# Fitting a minibinder to a GNAT acetyltransferase

A tyrosine on one of the target's loops was the meeting point of this site, where a loop and a helix of the binder brought their hydrophobic side chains together. The target was a GNAT superfamily N-acetyltransferase from Actinomycetes, and the binder was a 77-residue minibinder. None of these binders was made or assayed; all structures and binding effects were predicted.

Target sequence: MSDIKIRRTVETDIPTVLKMGDDAVSWLVSQGRTGQWGEKPWTGNQAITQKMHARLTTCEFYLAEIDGEPAGALAVSREAQPYVAVAEEPELYVQFLITAGAFRGHGVGARLLAHARERAEAWGVAQVRVDCYAGDDRKLVAFYVSQGFAPIETFTVGEKNWPGQLLGYRL

Starting binder: GFILFAGFAGLYLNDDDDEDNTIRVDTESYSLDDLRKRIANGKRALATDPFLTNGERKMIINLLKQFKKAEKKKLKQ

Computed backbone of the complex, before any changes:
Amino acid sequence: MSDIKIRRTVETDIPTVLKMGDDAVSWLVSQGRTGQWGEKPWTGNQAITQKMHARLTTCEFYLAEIDGEPAGALAVSREAQPYVAVAEEPELYVQFLITAGAFRGHGVGARLLAHARERAEAWGVAQVRVDCYAGDDRKLVAFYVSQGFAPIETFTVGEKNWPGQLLGYRL
Amino acid sequence: GFILFAGFAGLYLNDDDDEDNTIRVDTESYSLDDLRKRIANGKRALATDPFLTNGERKMIINLLKQFKKAEKKKLKQ
Repeated sequence: MSDIKIRRTVETDIPTVLKMGDDAVSWLVSQGRTGQWGEKPWTGNQAITQKMHARLTTCEFYLAEIDGEPAGALAVSREAQPYVAVAEEPELYVQFLITAGAFRGHGVGARLLAHARERAEAWGVAQVRVDCYAGDDRKLVAFYVSQGFAPIETFTVGEKNWPGQLLGYRL
Repeated sequence: GFILFAGFAGLYLNDDDDEDNTIRVDTESYSLDDLRKRIANGKRALATDPFLTNGERKMIINLLKQFKKAEKKKLKQ
């Protein structure tokens, strides 16, 4: 029986997190799905690397493991992204969530969102919010809805019209 | 669930800082109060966040322009 263990991410884990991103991009490309994260690897990307390091100090940053193998990552903070609605009440904002393709179907995403809700309760905040890619037949939106999140608003990015969806979960 | 990924607008994944990373929102639907909160939030982010990338900074500046234009339009009503 696989047990998902969640621990704090440390600086030496950053290459592992980048590798999860590399694998996710490769998998999406193999499926013909380049709209979400394009085609370029995360490892070697200075902006992504710098942002991941910044999350060690600006977020609670967690790594999920199954039998010692990286299965996913989650970063949460008290402040949302500047491009979404300003929260009317205190919140936990999911800044980053990824699951490793090797553990597809193991419930890692749901477990990480449950962890986020546990942290939000510990913070004493009223809600959890997240934004996600809304393309690919809205598969990610459907996932968050299945987890009890409700859509709030949409946005688009760049000339390619990258579709984004903000969602919220009341505690 | 299936393959799970969380919010990432992709701004710092773009190959070139000159590419259009503008985030477009439906400012016509925002109340005056909402616009003012978004303006204050964007200004605070620019002033206080030491980890903004150049792309993120440009994106926030453009958002502020959109919000201020919409605010001005609503004040004429």

That tyrosine was target Y83. Each step applied its mutations to the parent sequence, meaning the best design so far, and was judged against it.

## The binder's helices and connecting loops

Step 1 was L13S+K37Q. Binder L13 lay against target I48, while K37 touched target V86 and formed a salt bridge with E88. Predicted binding went down relative to the parent sequence. No reliable pose emerged, but losing a hydrophobic contact, a charge pair or both could have been responsible.

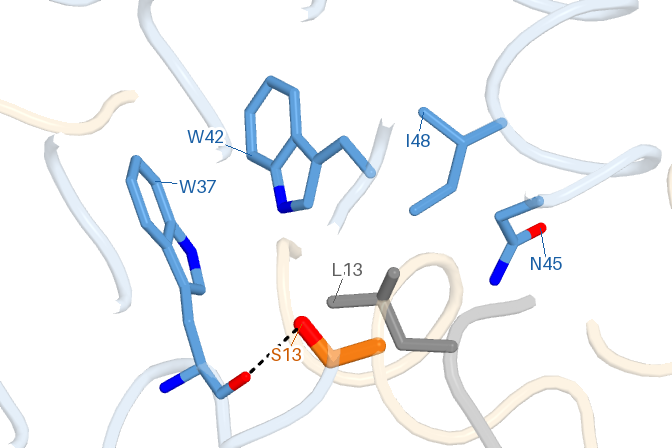
L13S near target W37, W42, N45 and I48, with the old side chain gray, the new one orange and target residues blue. The close-ups each come from a single predicted structure, whose polar contacts are dashed; only those that persist from model to model count as bonds in the text.

Step 2 was R24L+F51L. Binder R24 hydrogen-bonded to target T156, G158 and N161, and F51 rested on target A54 and T58. When introduced into this binder, the pair greatly impaired predicted binding. The complex could not be placed confidently. Leucine lacks both arginine's polar tip and phenylalanine's broad face, and either loss may have mattered.

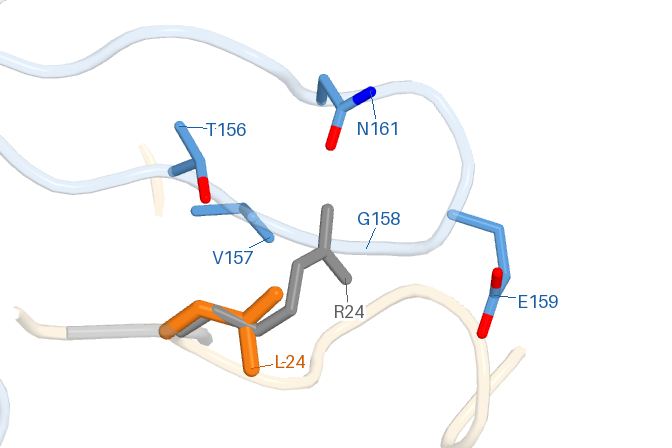
R24L beside target T156, G158 and N161.

Step 3, R24T+R44Y+F51Y, changed the same positions along with binder R44, the salt-bridge partner of target E79. With these swapped in, the design ended up a weaker binder in the prediction. Its pose was uncertain, leaving the missing arginines and the added hydroxyl at position 51 as possible causes.

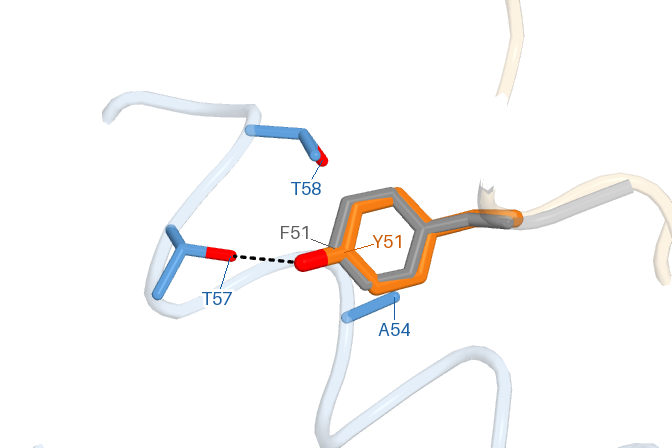
F51Y beside target A54, T57 and T58.

Step 4 was R38S+N41Q+L63P. Binder R38 touched target A85 and paired with E153, N41 met target V86, and L63 leaned on target Y83. Computed binding fell far below that of the parent sequence, with no dependable pose. Proline probably disturbed the binder's third helix, although the lost charge pair could also have contributed.

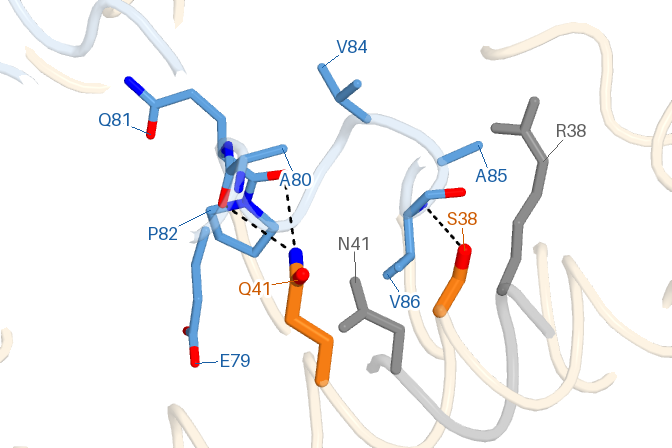
N41Q and R38S along the target loop from E79 to V86.

## The binder's N-terminal stretch and acidic loop

Step 5 was G7A+D20Y. Binder G7 shared a backbone hydrogen bond with target D131. Binder D20 lay against target G158 and E159, bonding to the latter's backbone despite their like charges. Once introduced, the mutations impaired modelled binding. No trustworthy pose resulted; perhaps a methyl group crowded the glycine site, or the aspartate's hydrogen bond outweighed its repulsion.

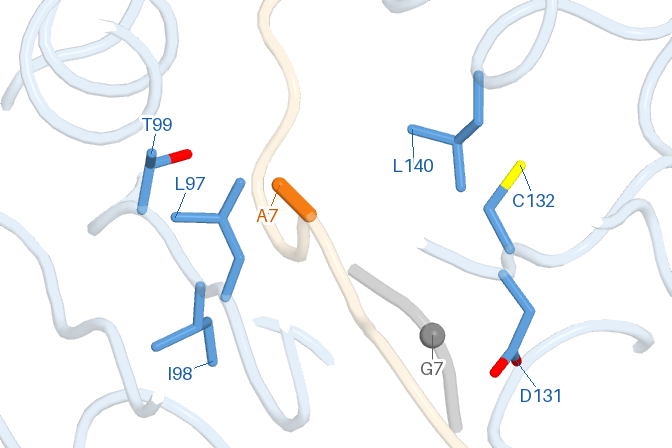
G7A, laid onto the earlier design's pose, near target L97, D131, C132 and L140.

Step 6 was G1L+Y12S. Binder G1 only grazed target G105, and Y12 sat on target I48. Swapping these in left a design predicted to bind much like the parent sequence, which was retained. L1 brushed target R104 and F143, and S12 had no lasting partner. Binder F2 replaced I3 on target W27, while F8 and A9 gained hydrogen bonds to target D131 and Y83, respectively, possibly offsetting the missing ring.

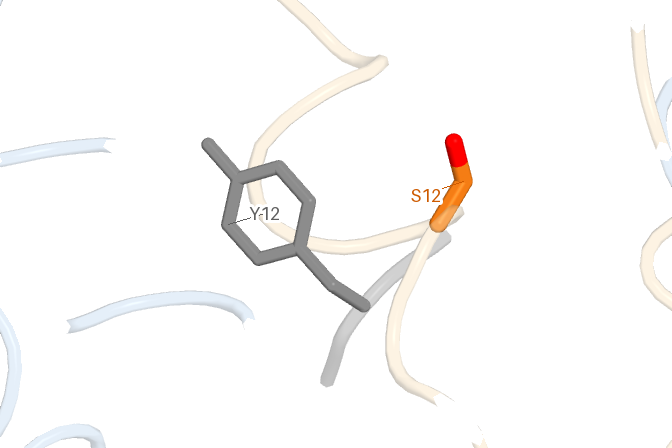
Y12S, with the old binder laid onto the new pose and no target residue close enough to draw.

Step 7, I3V+R24S, shortened binder I3, which touched target W27, and R24, which reached target G158 and N161. Predicted binding dropped against the parent sequence, and the pose was unresolved. Every variant lacking R24 had now fared worse, suggesting that its side-chain hydrogen bonds mattered, though it was never changed alone.

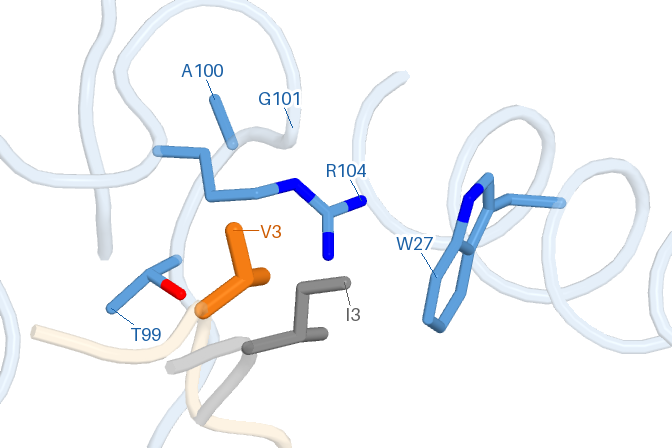
I3V near target W27, T99 and G101.

Step 8, G7K+D20P, returned to the binder glycine beside target D131 and the aspartate beside target E159. In this binder, the pair was predicted to impair binding. No clear pose showed whether lysine reached target D131. As in step 5, crowding at position 7 or a lost hydrogen bond at position 20 was plausible.

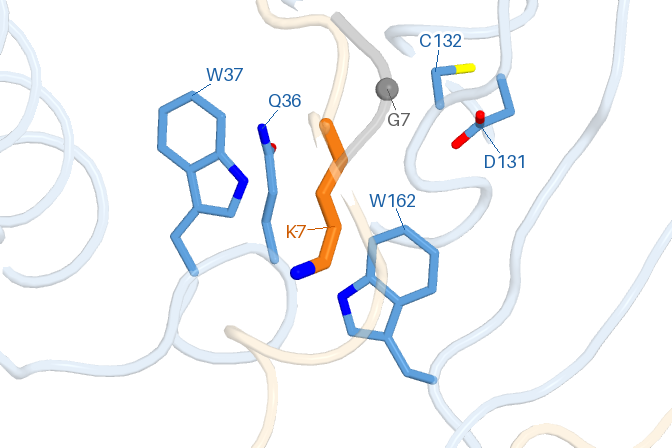
G7K near target Q36, W37, D131 and W162.

## Around target P82 and Y83

Step 9 was I23V+A45I. Binder I23 nestled among target Y83, F155 and V157, whereas A45, in the second helix, had no consistent contact. With both swapped in, the design was predicted to be a much stronger binder, and it became the parent sequence. V23 kept the same partners, and I45 reached target P82. The longer side chain probably buried more of that proline's nonpolar ring, but the smaller valine may also have eased the fit.

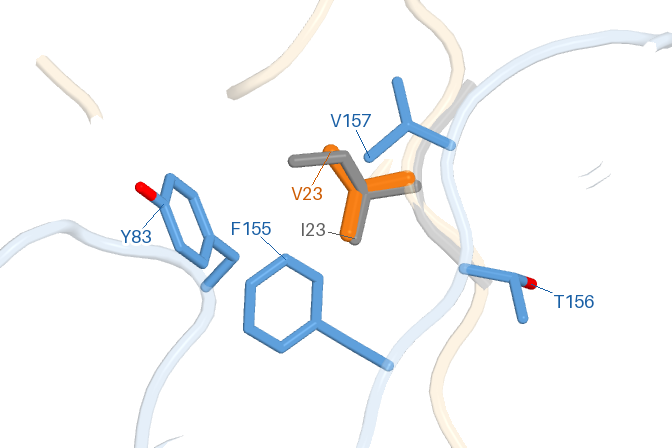
I23V among target Y83, F155 and V157.

Step 10, L13M+L63F, replaced the binder leucines touching target I48 and Y83, respectively. Modelled binding went sharply down from the parent sequence. M13 moved to target W37, and F63 covered target P82 and Y83. Binder V25 and Y30 picked up target F155 and E153, while K37 stopped packing against target V86. These contacts did not explain so large a loss.

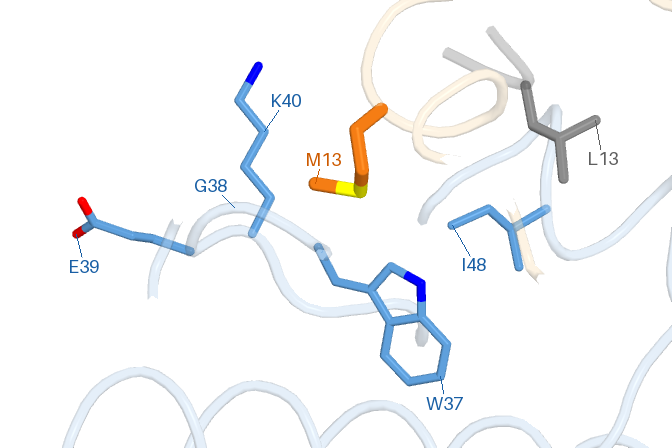
L13M near target W37, K40 and I48, with the old binder laid onto the new pose.

## The cleft around target W37 and T99

Step 11 was G1D+F5M+A9P. In the model of the parent sequence, binder G1 had no stable partner, F5 touched target L140, and A9 touched target W37. Introduced together, the mutations improved predicted binding and were carried forward. D1 met target R104, and P9 lay against target W37 and W42. M5 settled among target L97, G109, L140 and F143, with its backbone bonded to L97 and Y144. The backbones of binder F2 and I3 also engaged target T99. Flexible methionine may have fitted the cleft better, and proline suits both aromatic neighbours and the start of a helix, but no mutation could be credited alone.

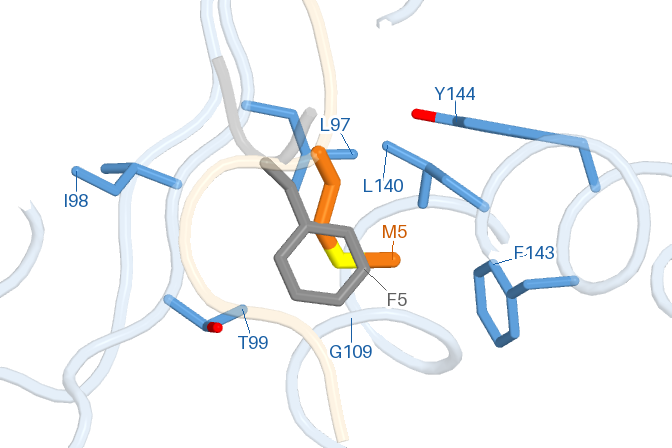
F5M among target L97, G109, L140, F143 and Y144.

Step 12 was D1Q+I3W. Binder D1 touched target R104, and I3 contacted target A24, W27 and G101 while its backbone bonded to T99. After the swap, the design was expected to bind about as well as the parent sequence, which stayed. Both new residues kept the old contacts, suggesting room for a large ring at position 3 and little need for charge at position 1.

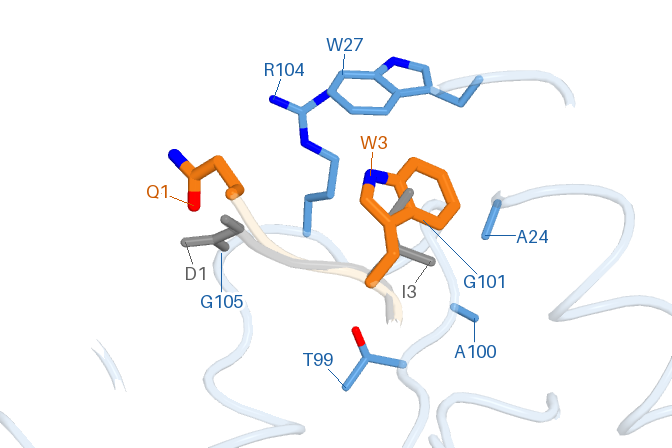
I3W and D1Q near target A24, W27, G101 and R104.

Step 13, I3T+K37R, altered that same binder isoleucine and the lysine beside target V86 and E88. Computed binding was essentially flat, so the parent sequence remained. T3 lost the packing but kept a backbone bond to target T99, while R37 preserved the salt bridge and added packing against target E88. Either the side chain at position 3 mattered little, or the two effects cancelled.

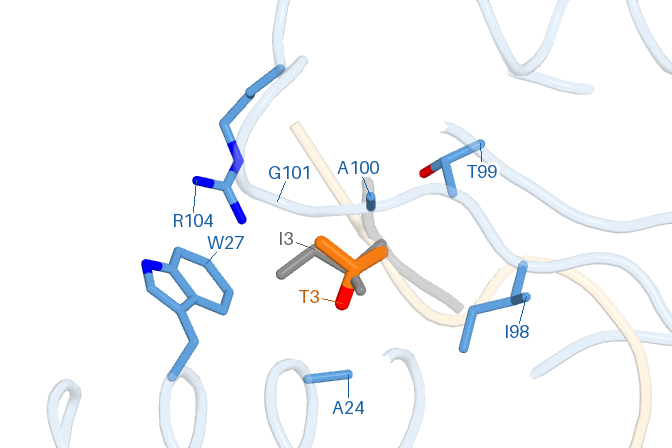
I3T near target A24, W27, T99 and G101.

## The strand edge near target F155 and V157

Step 14 was F2K+L13E+V23E. Binder F2 lay against target K139, L140 and F143; L13 against target W42, N45 and I48; and V23 against target Y83, F155 and V157. When introduced, these mutations severely impaired predicted binding, and no credible pose remained. Each put a charge on a largely nonpolar patch, where shedding its water would probably have been costly.

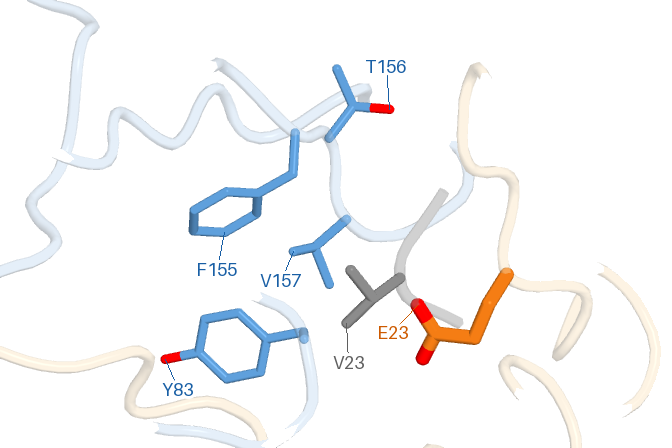
V23E, laid onto the earlier design's pose, among target Y83, F155 and V157.

Step 15 was N21I+T22R+T53Q. Binder N21 skimmed target V157 and G158, T22 shared a backbone bond with target G158, and T53 lightly touched target A47 and K51. Swapping them in gave a weaker predicted binder. I21 stayed marginal, R22 kept the backbone bond, and Q53 hydrogen-bonded to target A47. Elsewhere, binder D33 approached the like-charged target E88, I3 lost its bonds to target T99, and M5 replaced L4 on target W37. The cost may therefore have arisen away from the mutated sites.

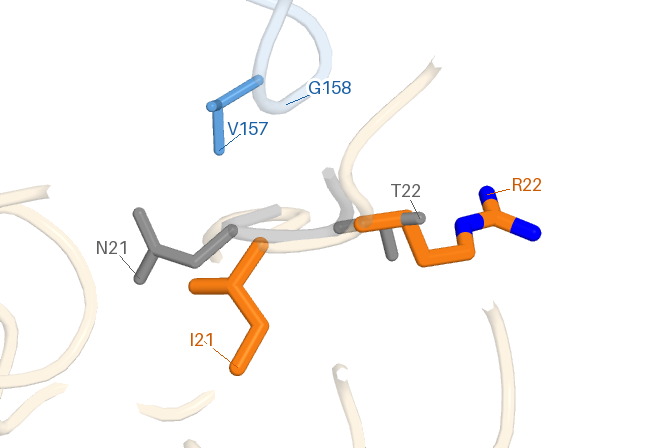
T22R and N21I beside target V157 and G158.

## The cleft and its flanking surfaces

Step 16 was L4F+P9E+R44Y. Binder L4 and P9 both rested on target W37 and W42, and R44 paired with target E79. Predicted binding was far down on the parent sequence. F4 lodged among target A24, L28, Q36, W37 and I98. E9 kept the tryptophan contacts and gained a salt bridge to target R55, but Y44 found no steady partner. Binder F2, L13 and N41 each lost some packing too. As in step 3, removing the R44 salt bridge was one plausible cause.

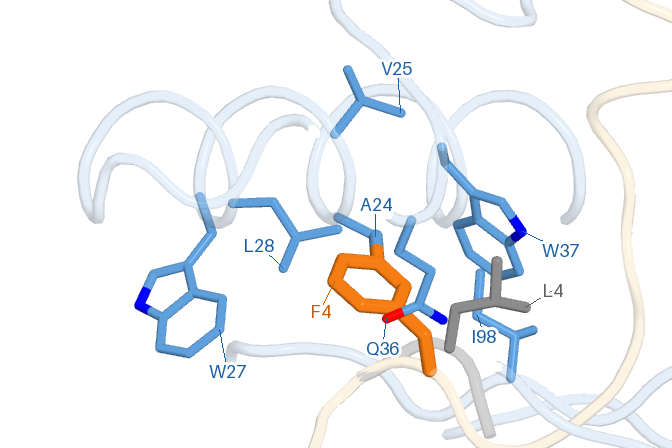
L4F among target A24, L28, Q36, W37 and I98.

Step 17, D1G+L4I, replaced the binder aspartate on target R104 and the leucine on target W37 and W42. Introduced into this binder, the pair had no appreciable effect on modelled binding and was not kept. G1 hardly reached target R104. I4 sat among target L97, T99, G109 and F143, taking over the backbone bonds to T99 from binder I3, while M5 met target Q36 and W37. The segment seemed to have traded one set of contacts for another.

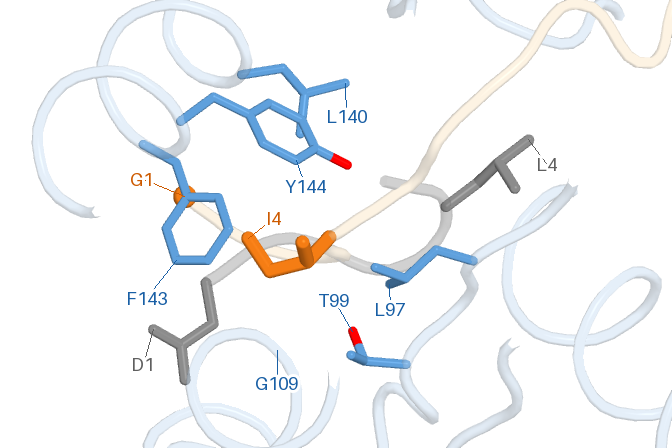
L4I and D1G, with the old binder laid onto the new pose and target L97, T99, G109 and F143 drawn.

Step 18 was L4I+V25F. Binder L4 again began on target W37 and W42, while V25 only brushed target Y83 and F155. With these swapped in, the design ended up a stronger predicted binder and became the parent sequence. I4 sat as in step 17, F25 spread over target Y83, E153 and F155, and binder Y30 gained a hydrogen bond to target E153. The contrast with step 17 pointed toward the new aromatic packing, although that variant also carried D1G, so the comparison did not isolate it.

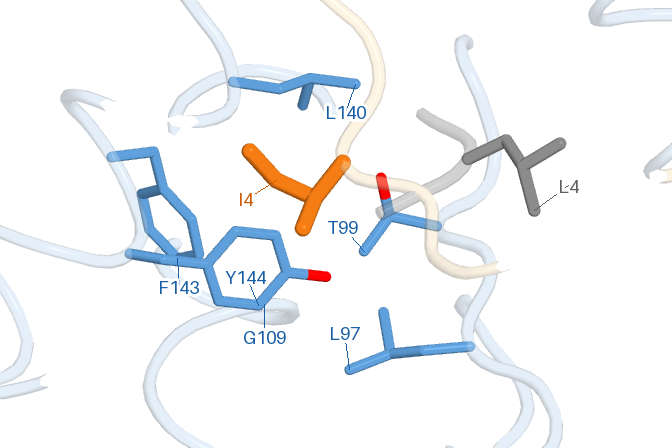
L4I near target L97, T99, G109 and F143, with the old binder laid onto the new pose.

## The whole interface

The best design carried G1D+L4I+F5M+A9P+I23V+V25F+A45I. It had a confidently modelled interface and was predicted to bind far better than the starting binder.

Final binder: DFIIMAGFPGLYLNDDDDEDNTVRFDTESYSLDDLRKRIANGKRILATDPFLTNGERKMIINLLKQFKKAEKKKLKQ

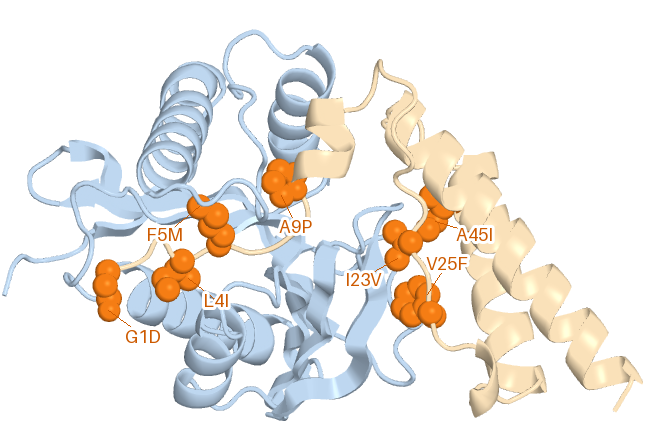
The final complex, with the target pale blue, the binder pale orange and the side chains that differ from the start as orange spheres.

In the cleft, the predictions favored a binder backbone hydrogen-bonded to target L97, T99, D131 and Y144, bearing nonpolar I4 and M5, glycine at position 7, and P9 against target W37 and W42. Binder positions 1 and 3 tolerated variety. Around target P82, Y83 and F155, they favored a hydrophobic cover of aliphatic V23, I45 and L63 with aromatic F25. The preferred designs also kept binder L13 and F51 on nonpolar patches, D20 and R24 near the strand edge, and positive side chains at 37, 38 and 44 opposite target E88, E153 and E79.

Because mutations always came in groups, the warnings were inferences. The predictions disfavored variants that put charges on hydrophobic patches, removed salt bridges, enlarged binder G7, replaced binder L13 or R24, or placed proline or phenylalanine at position 63 in the binder's third helix.